Interviewer: What is the target?

Designer: A polymerase beta nucleotidyltransferase domain-containing protein from Oscillospiraceae, possibly just one domain of it. The site combines a partly helical stretch with a nearby loop. All structures here are computed, and every verdict on binding comes from a predicted interface, not a measurement.

Interviewer: The target sequence is: MRIFPRRCEGADTLKYIFPSMQKEVQKVIDVIKSIDCIQRIIIFGSAVTLNCGMRSDLDIAVDAPGITDEDEFLRIIRPIKRAVDVETDIIHYNSIQSELLLNEINTKGVDVYDNRVC

The starting design, a 63-residue minibinder and our first template, is: MEFFEKLSLEELKEYAETFIRIAEERGLYREAYNIRFNAGWAETADQLALVAFYAREELIKNQ

Structure prediction before any mutation:
Amino acid sequence: MRIFPRRCEGADTLKYIFPSMQKEVQKVIDVIKSIDCIQRIIIFGSAVTLNCGMRSDLDIAVDAPGITDEDEFLRIIRPIKRAVDVETDIIHYNSIQSELLLNEINTKGVDVYDNRVC
Amino acid sequence: MEFFEKLSLEELKEYAETFIRIAEERGLYREAYNIRFNAGWAETADQLALVAFYAREELIKNQ
Repeated sequence: MRIFPRRCEGADTLKYIFPSMQKEVQKVIDVIKSIDCIQRIIIFGSAVTLNCGMRSDLDIAVDAPGITDEDEFLRIIRPIKRAVDVETDIIHYNSIQSELLLNEINTKGVDVYDNRVC
Repeated sequence: MEFFEKLSLEELKEYAETFIRIAEERGLYREAYNIRFNAGWAETADQLALVAFYAREELIKNQ
């Protein structure tokens, strides 16, 4: 049985987030530590590219496989939206139907939290 | 990205300033602003290496 840290060593993977967004991403990590149903948080979009500027949104994919009800998902992610001071676009990773979007997240996204069963 | 990961914070600051200057000379003002903006937030060599790497890639693309 493999044992992983409760979080993805946020400091290590934070180096792949553009500096202007790292504080906001840390706020996300701090909030979701108390939300047991969230397995992973993946940052993608402008925060992981040179398009990251003062007006950029924070694009967040939430891996929460036990949540199948959209209203429940929206309630679970509300603390994330309240904690972050930039605009956020939060999607349910497990509900993505677009193979193009899924591939982009899986190849270019940065996993900043990974709460595997230990 | 391996090249920039080996540099000191001071060396990375010099590269970032150079890339800003080149971007401005080419009229890439949004890119120059974003390099400057993120370099100003950077406190570690790892953070600045990321910025320098993507700045170089953007300048190569926009020659």

How do they meet?

Designer: Mainly through the binder's third and fourth helices, which face the target from Lys15 to Gln22 and along its Leu50 to Met54 loop. Both chains have a Leu50.

Interviewer: The first candidate is L50I.

Designer: It is predicted to impair binding severely. The binder's Leu50, in helix 4, rests against target Tyr16, Ile17 and Phe18; with isoleucine, no reliable binding pose emerges. Isoleucine is equally hydrophobic but branches nearer the backbone, so shape probably matters.

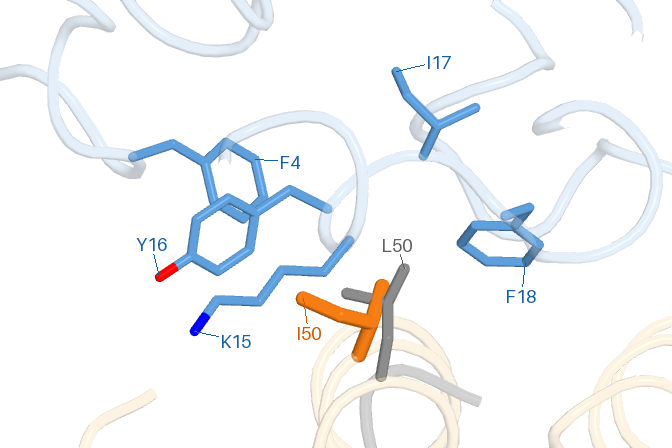
L50I beside target Tyr16, Ile17 and Phe18, with the old side chain gray, the new one orange and target residues blue. Only one of the repeated predictions is pictured each time, with dashes for its possible hydrogen bonds; a bond that most other predictions lack is treated as absent in the text.

Interviewer: What about A42M?

Designer: A large predicted loss. The binder's Ala42 sits in a loop against target Pro19, and methionine leaves the placement uncertain. There may be too little room for a long side chain.

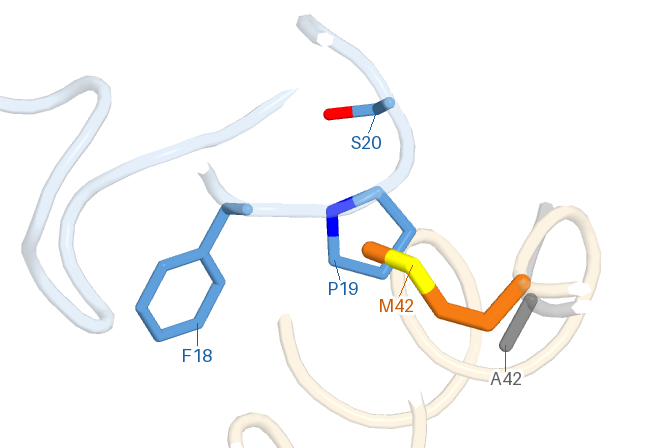
A42M laid onto the earlier design's pose, near target Phe18, Pro19 and Ser20.

Interviewer: And E10S+N34L+N38S+Y54H?

Designer: That comes out far behind in the prediction, without a dependable pose. In the template, Asn34 hydrogen-bonds to the target's Leu50 backbone, and Asn38 to its Ser20 and Cys52. Binder Tyr54 touches target Phe18, while Glu10 has no steady contact. Leucine cannot make those hydrogen bonds and serine has less reach, but no single substitution can be blamed.

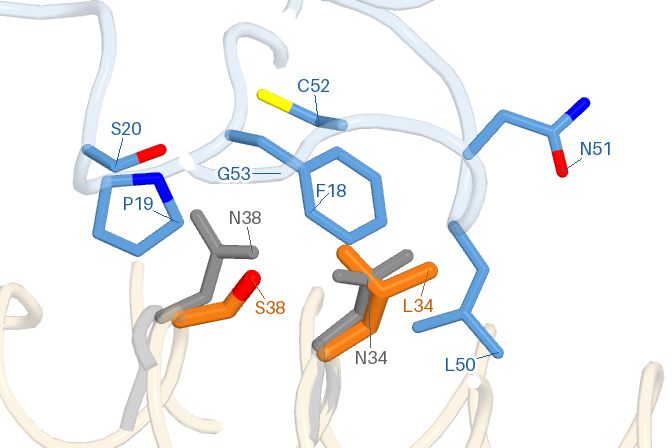
N38S and N34L laid onto the earlier design's pose, near target Ser20, Leu50 and Cys52.

Interviewer: How does L50F fare?

Designer: It is a poorer predicted binder, though the drop is smaller than with isoleucine. Leucine's fit against target Tyr16 to Phe18 gives way to an uncertain pose; a rigid ring may fill that space awkwardly.

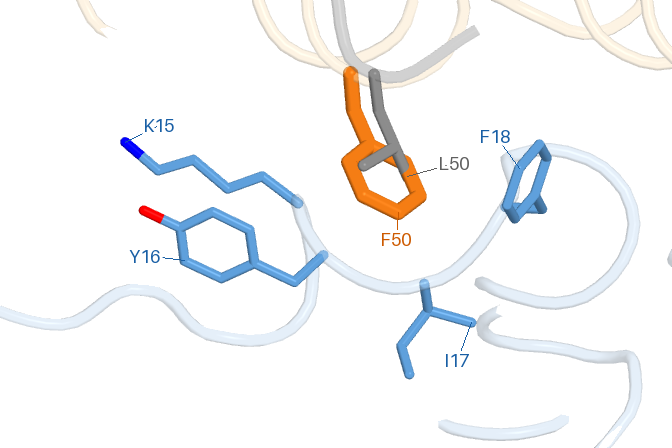
L50F with target Lys15, Tyr16, Ile17 and Phe18.

Interviewer: And L50Y?

Designer: The modelled interface deteriorates sharply, again with no trustworthy pose. Tyrosine brings both a ring and a polar hydroxyl to leucine's hydrophobic contact. Together, these variants suggest a preference for leucine's particular shape.

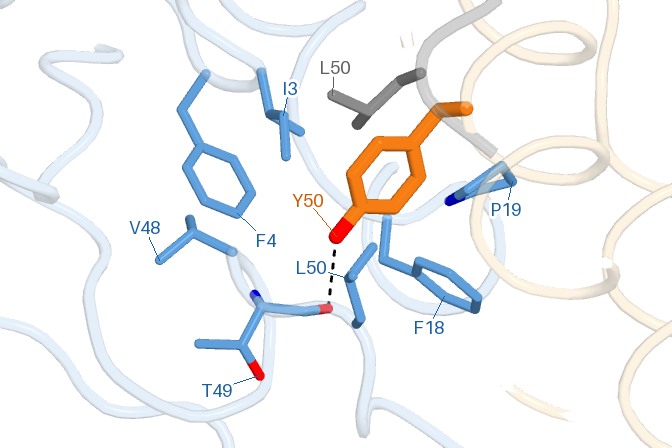
L50Y with target Phe18, Pro19, Val48 and Leu50.

Interviewer: What happens with Y33L+L50F+Y54E+E58K?

Designer: A heavy predicted loss, and the docking is unresolved. Besides replacing the binder's Leu50, it alters Tyr33, which grazes target Met54, puts an acid where Tyr54 met target Phe18, and reverses the charge of Glu58 beside target Leu50. L50F is unfavorable alone, but the others' shares are unknown.

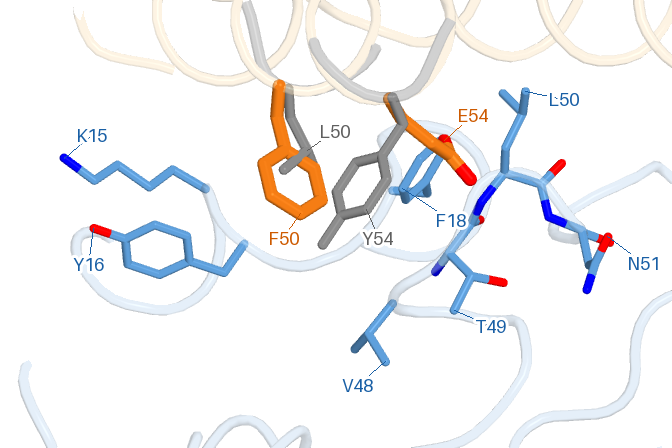
L50F and Y54E laid onto the earlier design's pose, near target Tyr16, Phe18 and Leu50.

Interviewer: What about Y54H by itself?

Designer: It is predicted to improve binding and becomes the template. This helix 4 histidine keeps tyrosine's contact with target Phe18 and also reaches target Leu50, so a smaller ring may fit better between them.

Other contacts shift too. Binder Glu5 gains a salt bridge to target Lys15. Asn34 trades its hydrogen bond to the target's Leu50 backbone for one to Asn51, while now leaning on that leucine. Binder Phe37 loses its packing against target Ser20, as does Asn38 against Pro19.

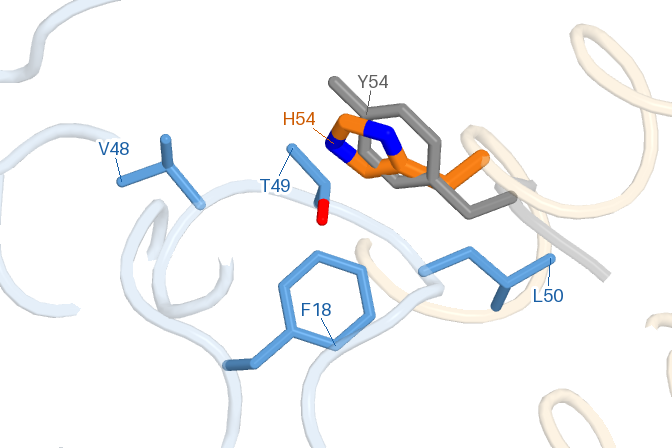
Y54H with target Phe18, Val48, Thr49 and Leu50.

Interviewer: Next is E5Y+R30D+N34H+D46N.

Designer: A much poorer predicted binder, with no settled pose. It removes Glu5's salt bridge, replaces the Asn34 that bonds to target Asn51, and neutralizes Asp46 near target Lys15. Binder Arg30 had no steady contact. Disrupted polar pairing is plausible, but the effects cannot be separated.

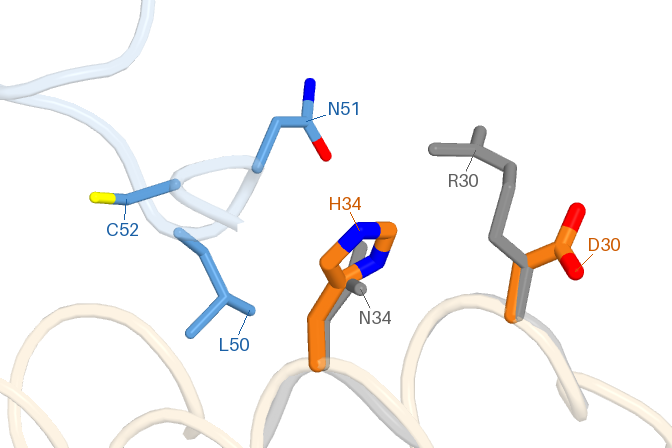
N34H and R30D near target Leu50, Asn51 and Cys52.

Interviewer: And E58R?

Designer: It falls far behind in the prediction. The binder's Glu58, in helix 4, lies against target Leu50, and arginine yields no convincing pose. Added length or reversed charge could be responsible; the contacts do not say which.

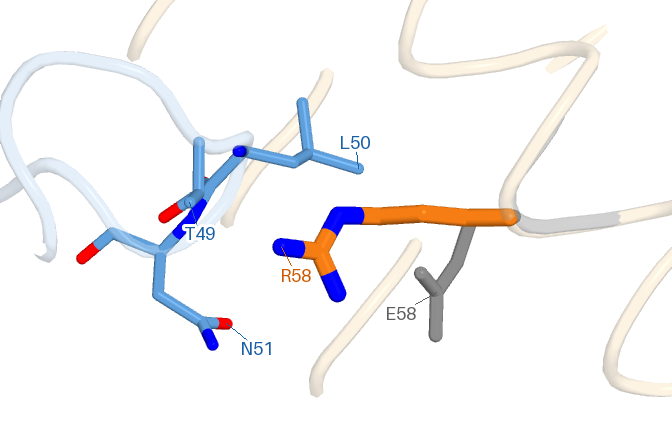
E58R laid onto the earlier design's pose, near target Thr49, Leu50 and Asn51.

Interviewer: What does I35W do?

Designer: The modelled interface deteriorates greatly. The binder's Ile35, in helix 3, makes a hydrophobic contact with target Leu50. Tryptophan leaves the pose in doubt, perhaps because its double ring crowds that spot.

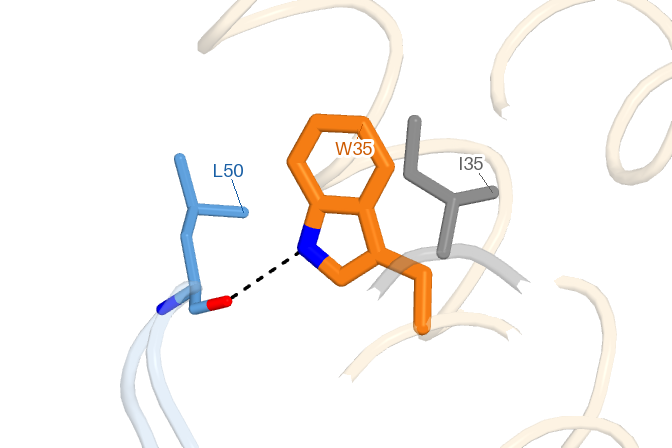
I35W beside target Leu50.

Interviewer: How about E5M?

Designer: It is predicted to impair binding badly. Uncharged methionine cannot replace the salt bridge from helix 1 to target Lys15, and no firm pose remains. That suggests the charge pair helps hold this template in place.

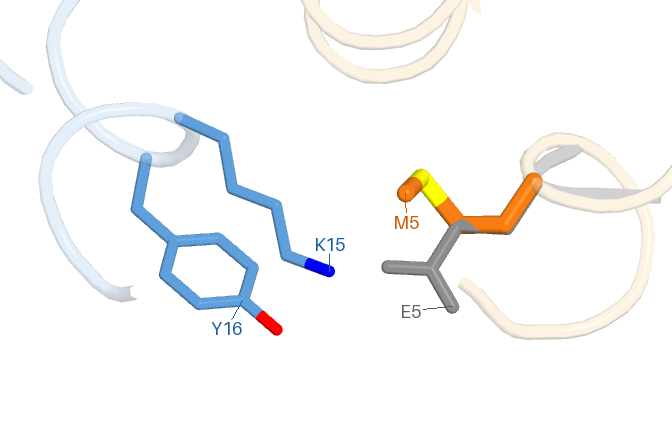
E5M laid onto the earlier design's pose, near target Lys15 and Tyr16.

Interviewer: And D46A?

Designer: A steep predicted loss, with unreliable docking. The binder's Asp46 only brushes target Lys15, too little to explain this. Its charge may attract the lysine from a distance, or it may stabilize the start of helix 4.

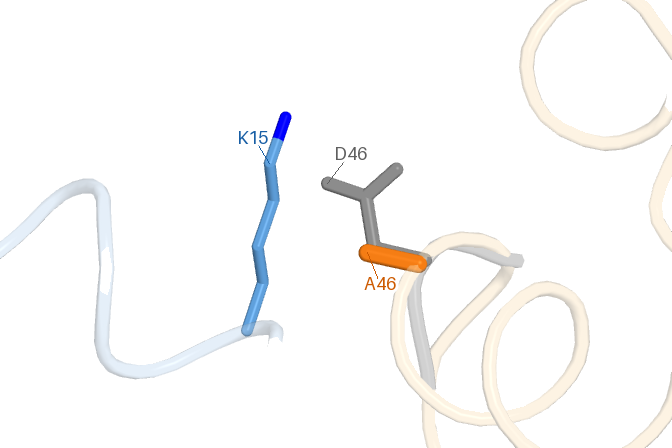
D46A laid onto the earlier design's pose, near target Lys15.

Interviewer: What about A42G?

Designer: It is a far poorer predicted binder. Ala42 touches target Pro19 only lightly in this template, yet glycine gives no secure pose, possibly by loosening the binder's loop. With methionine also unfavorable, the position seems to suit something small but less flexible than glycine.

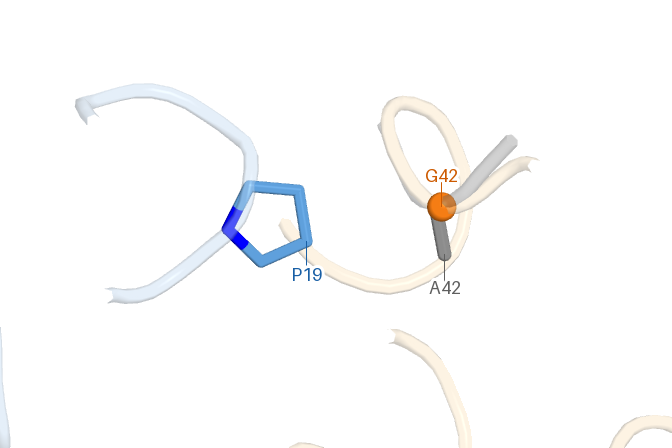
A42G beside target Pro19.

Interviewer: And E31Y?

Designer: A large predicted gain, making this the template. The binder's Glu31, in helix 3, had no steady contact, whereas tyrosine lies against target Leu50. Covering that hydrophobic side chain with a ring is a likely benefit.

Nearby, binder Asn34 regains its hydrogen bond to the target's Leu50 backbone and touches Cys52, giving up its Leu50 packing and Asn51 bond. Binder Phe37 returns to target Ser20, while Asn38 loses a bond to the target's Leu50 backbone.

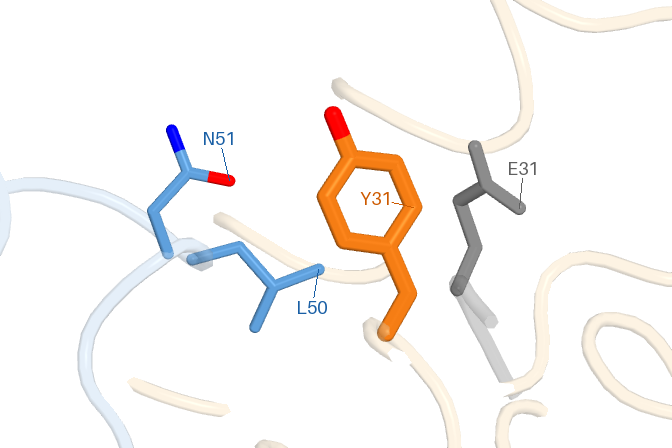
E31Y with target Leu50 and Asn51.

Interviewer: How does K61R compare?

Designer: Predicted binding is essentially unchanged, so the template stays. Neither side chain makes steady target contact from this spot in helix 4, and the positive charge is conserved.

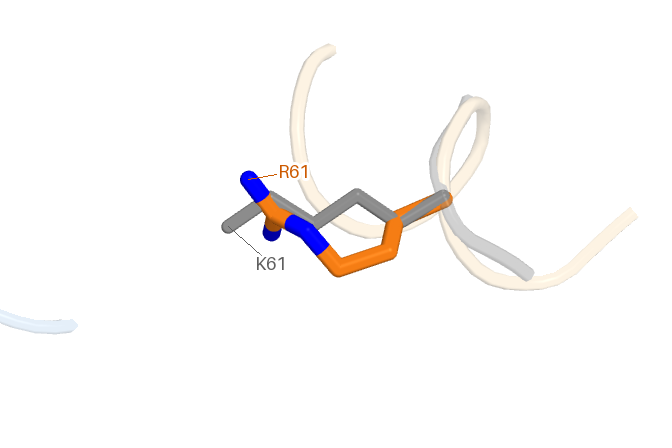
K61R, with no target residue near enough to be drawn.

Interviewer: And E10S alone?

Designer: It comes out about level in the prediction and is not kept. Neither glutamate nor serine engages the target from this helix 2 position. That hints that the asparagine substitutions drove the earlier E10S+N34L+N38S+Y54H loss, although the template has changed since.

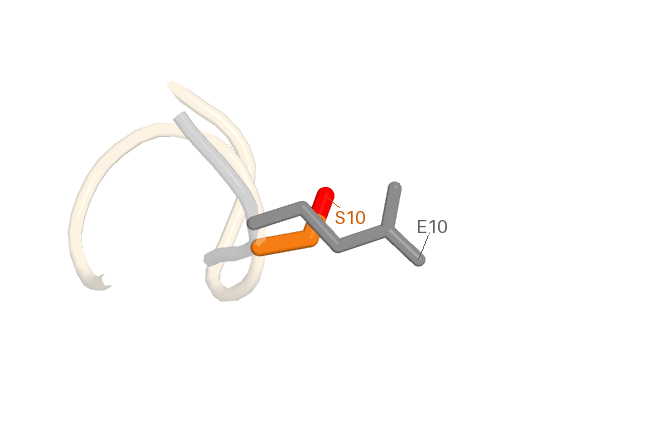
E10S, with no target residue near enough to be drawn.

Interviewer: What about I22E+R26Q+F37Y+F53E?

Designer: The modelled interface improves, and all of them are carried forward. Binder Tyr37, in helix 3, meets target Ser20, Gly53 and Met54, just as phenylalanine did. Binder positions 22, 26 and 53 have no steady target contact before or after. The surface becomes more polar and more negative, but the contacts do not explain the gain, and no substitution can claim it alone.

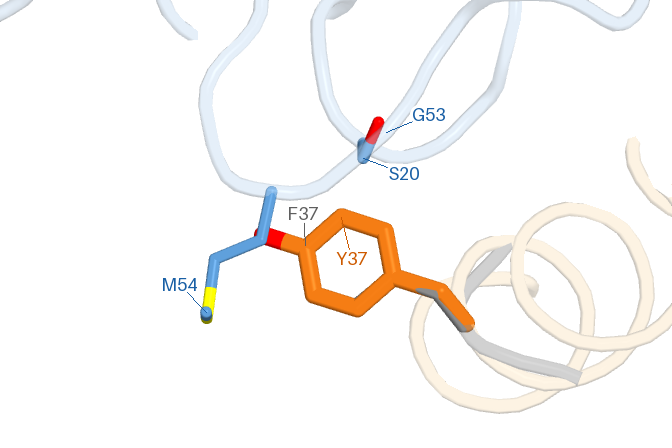
F37Y with target Ser20, Gly53 and Met54.

Interviewer: Which design is best overall?

Designer: That one, with I22E+R26Q+E31Y+F37Y+F53E+Y54H relative to the start. It comes out far ahead of the starting design, with a confidently predicted interface.

Its sequence is: MEFFEKLSLEELKEYAETFIREAEEQGLYRYAYNIRYNAGWAETADQLALVAEHAREELIKNQ

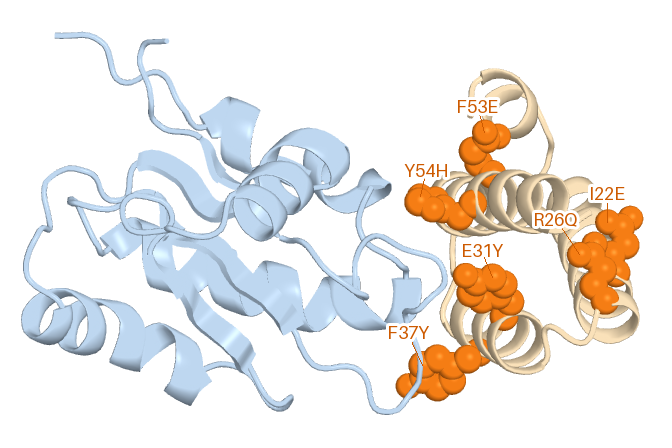
The final complex, with the target pale blue, the binder pale orange and side chains that differ from the start as orange spheres.

Interviewer: So what does this target want from a binder?

Designer: The predictions favor enclosing the target's Leu50 with binder Tyr31, Ile35 and Glu58, and meeting its Phe18 with binder Leu50, Val51 and the compact His54 ring. They favor Ala42 against target Pro19, an acid at binder position 5 to pair with target Lys15, and keeping Asp46.

The best model also uses binder Asn34 and Asn38 to hydrogen-bond to the target backbone, Gln47 to bond to target Gln22, and the rings of Tyr37 and Trp41 to cover target Ser20, though their individual worth is not isolated.

On the binder, the predictions argue against isoleucine or rings at 50, tryptophan at 35, methionine or glycine at 42, arginine at 58, and removing the acids near target Lys15.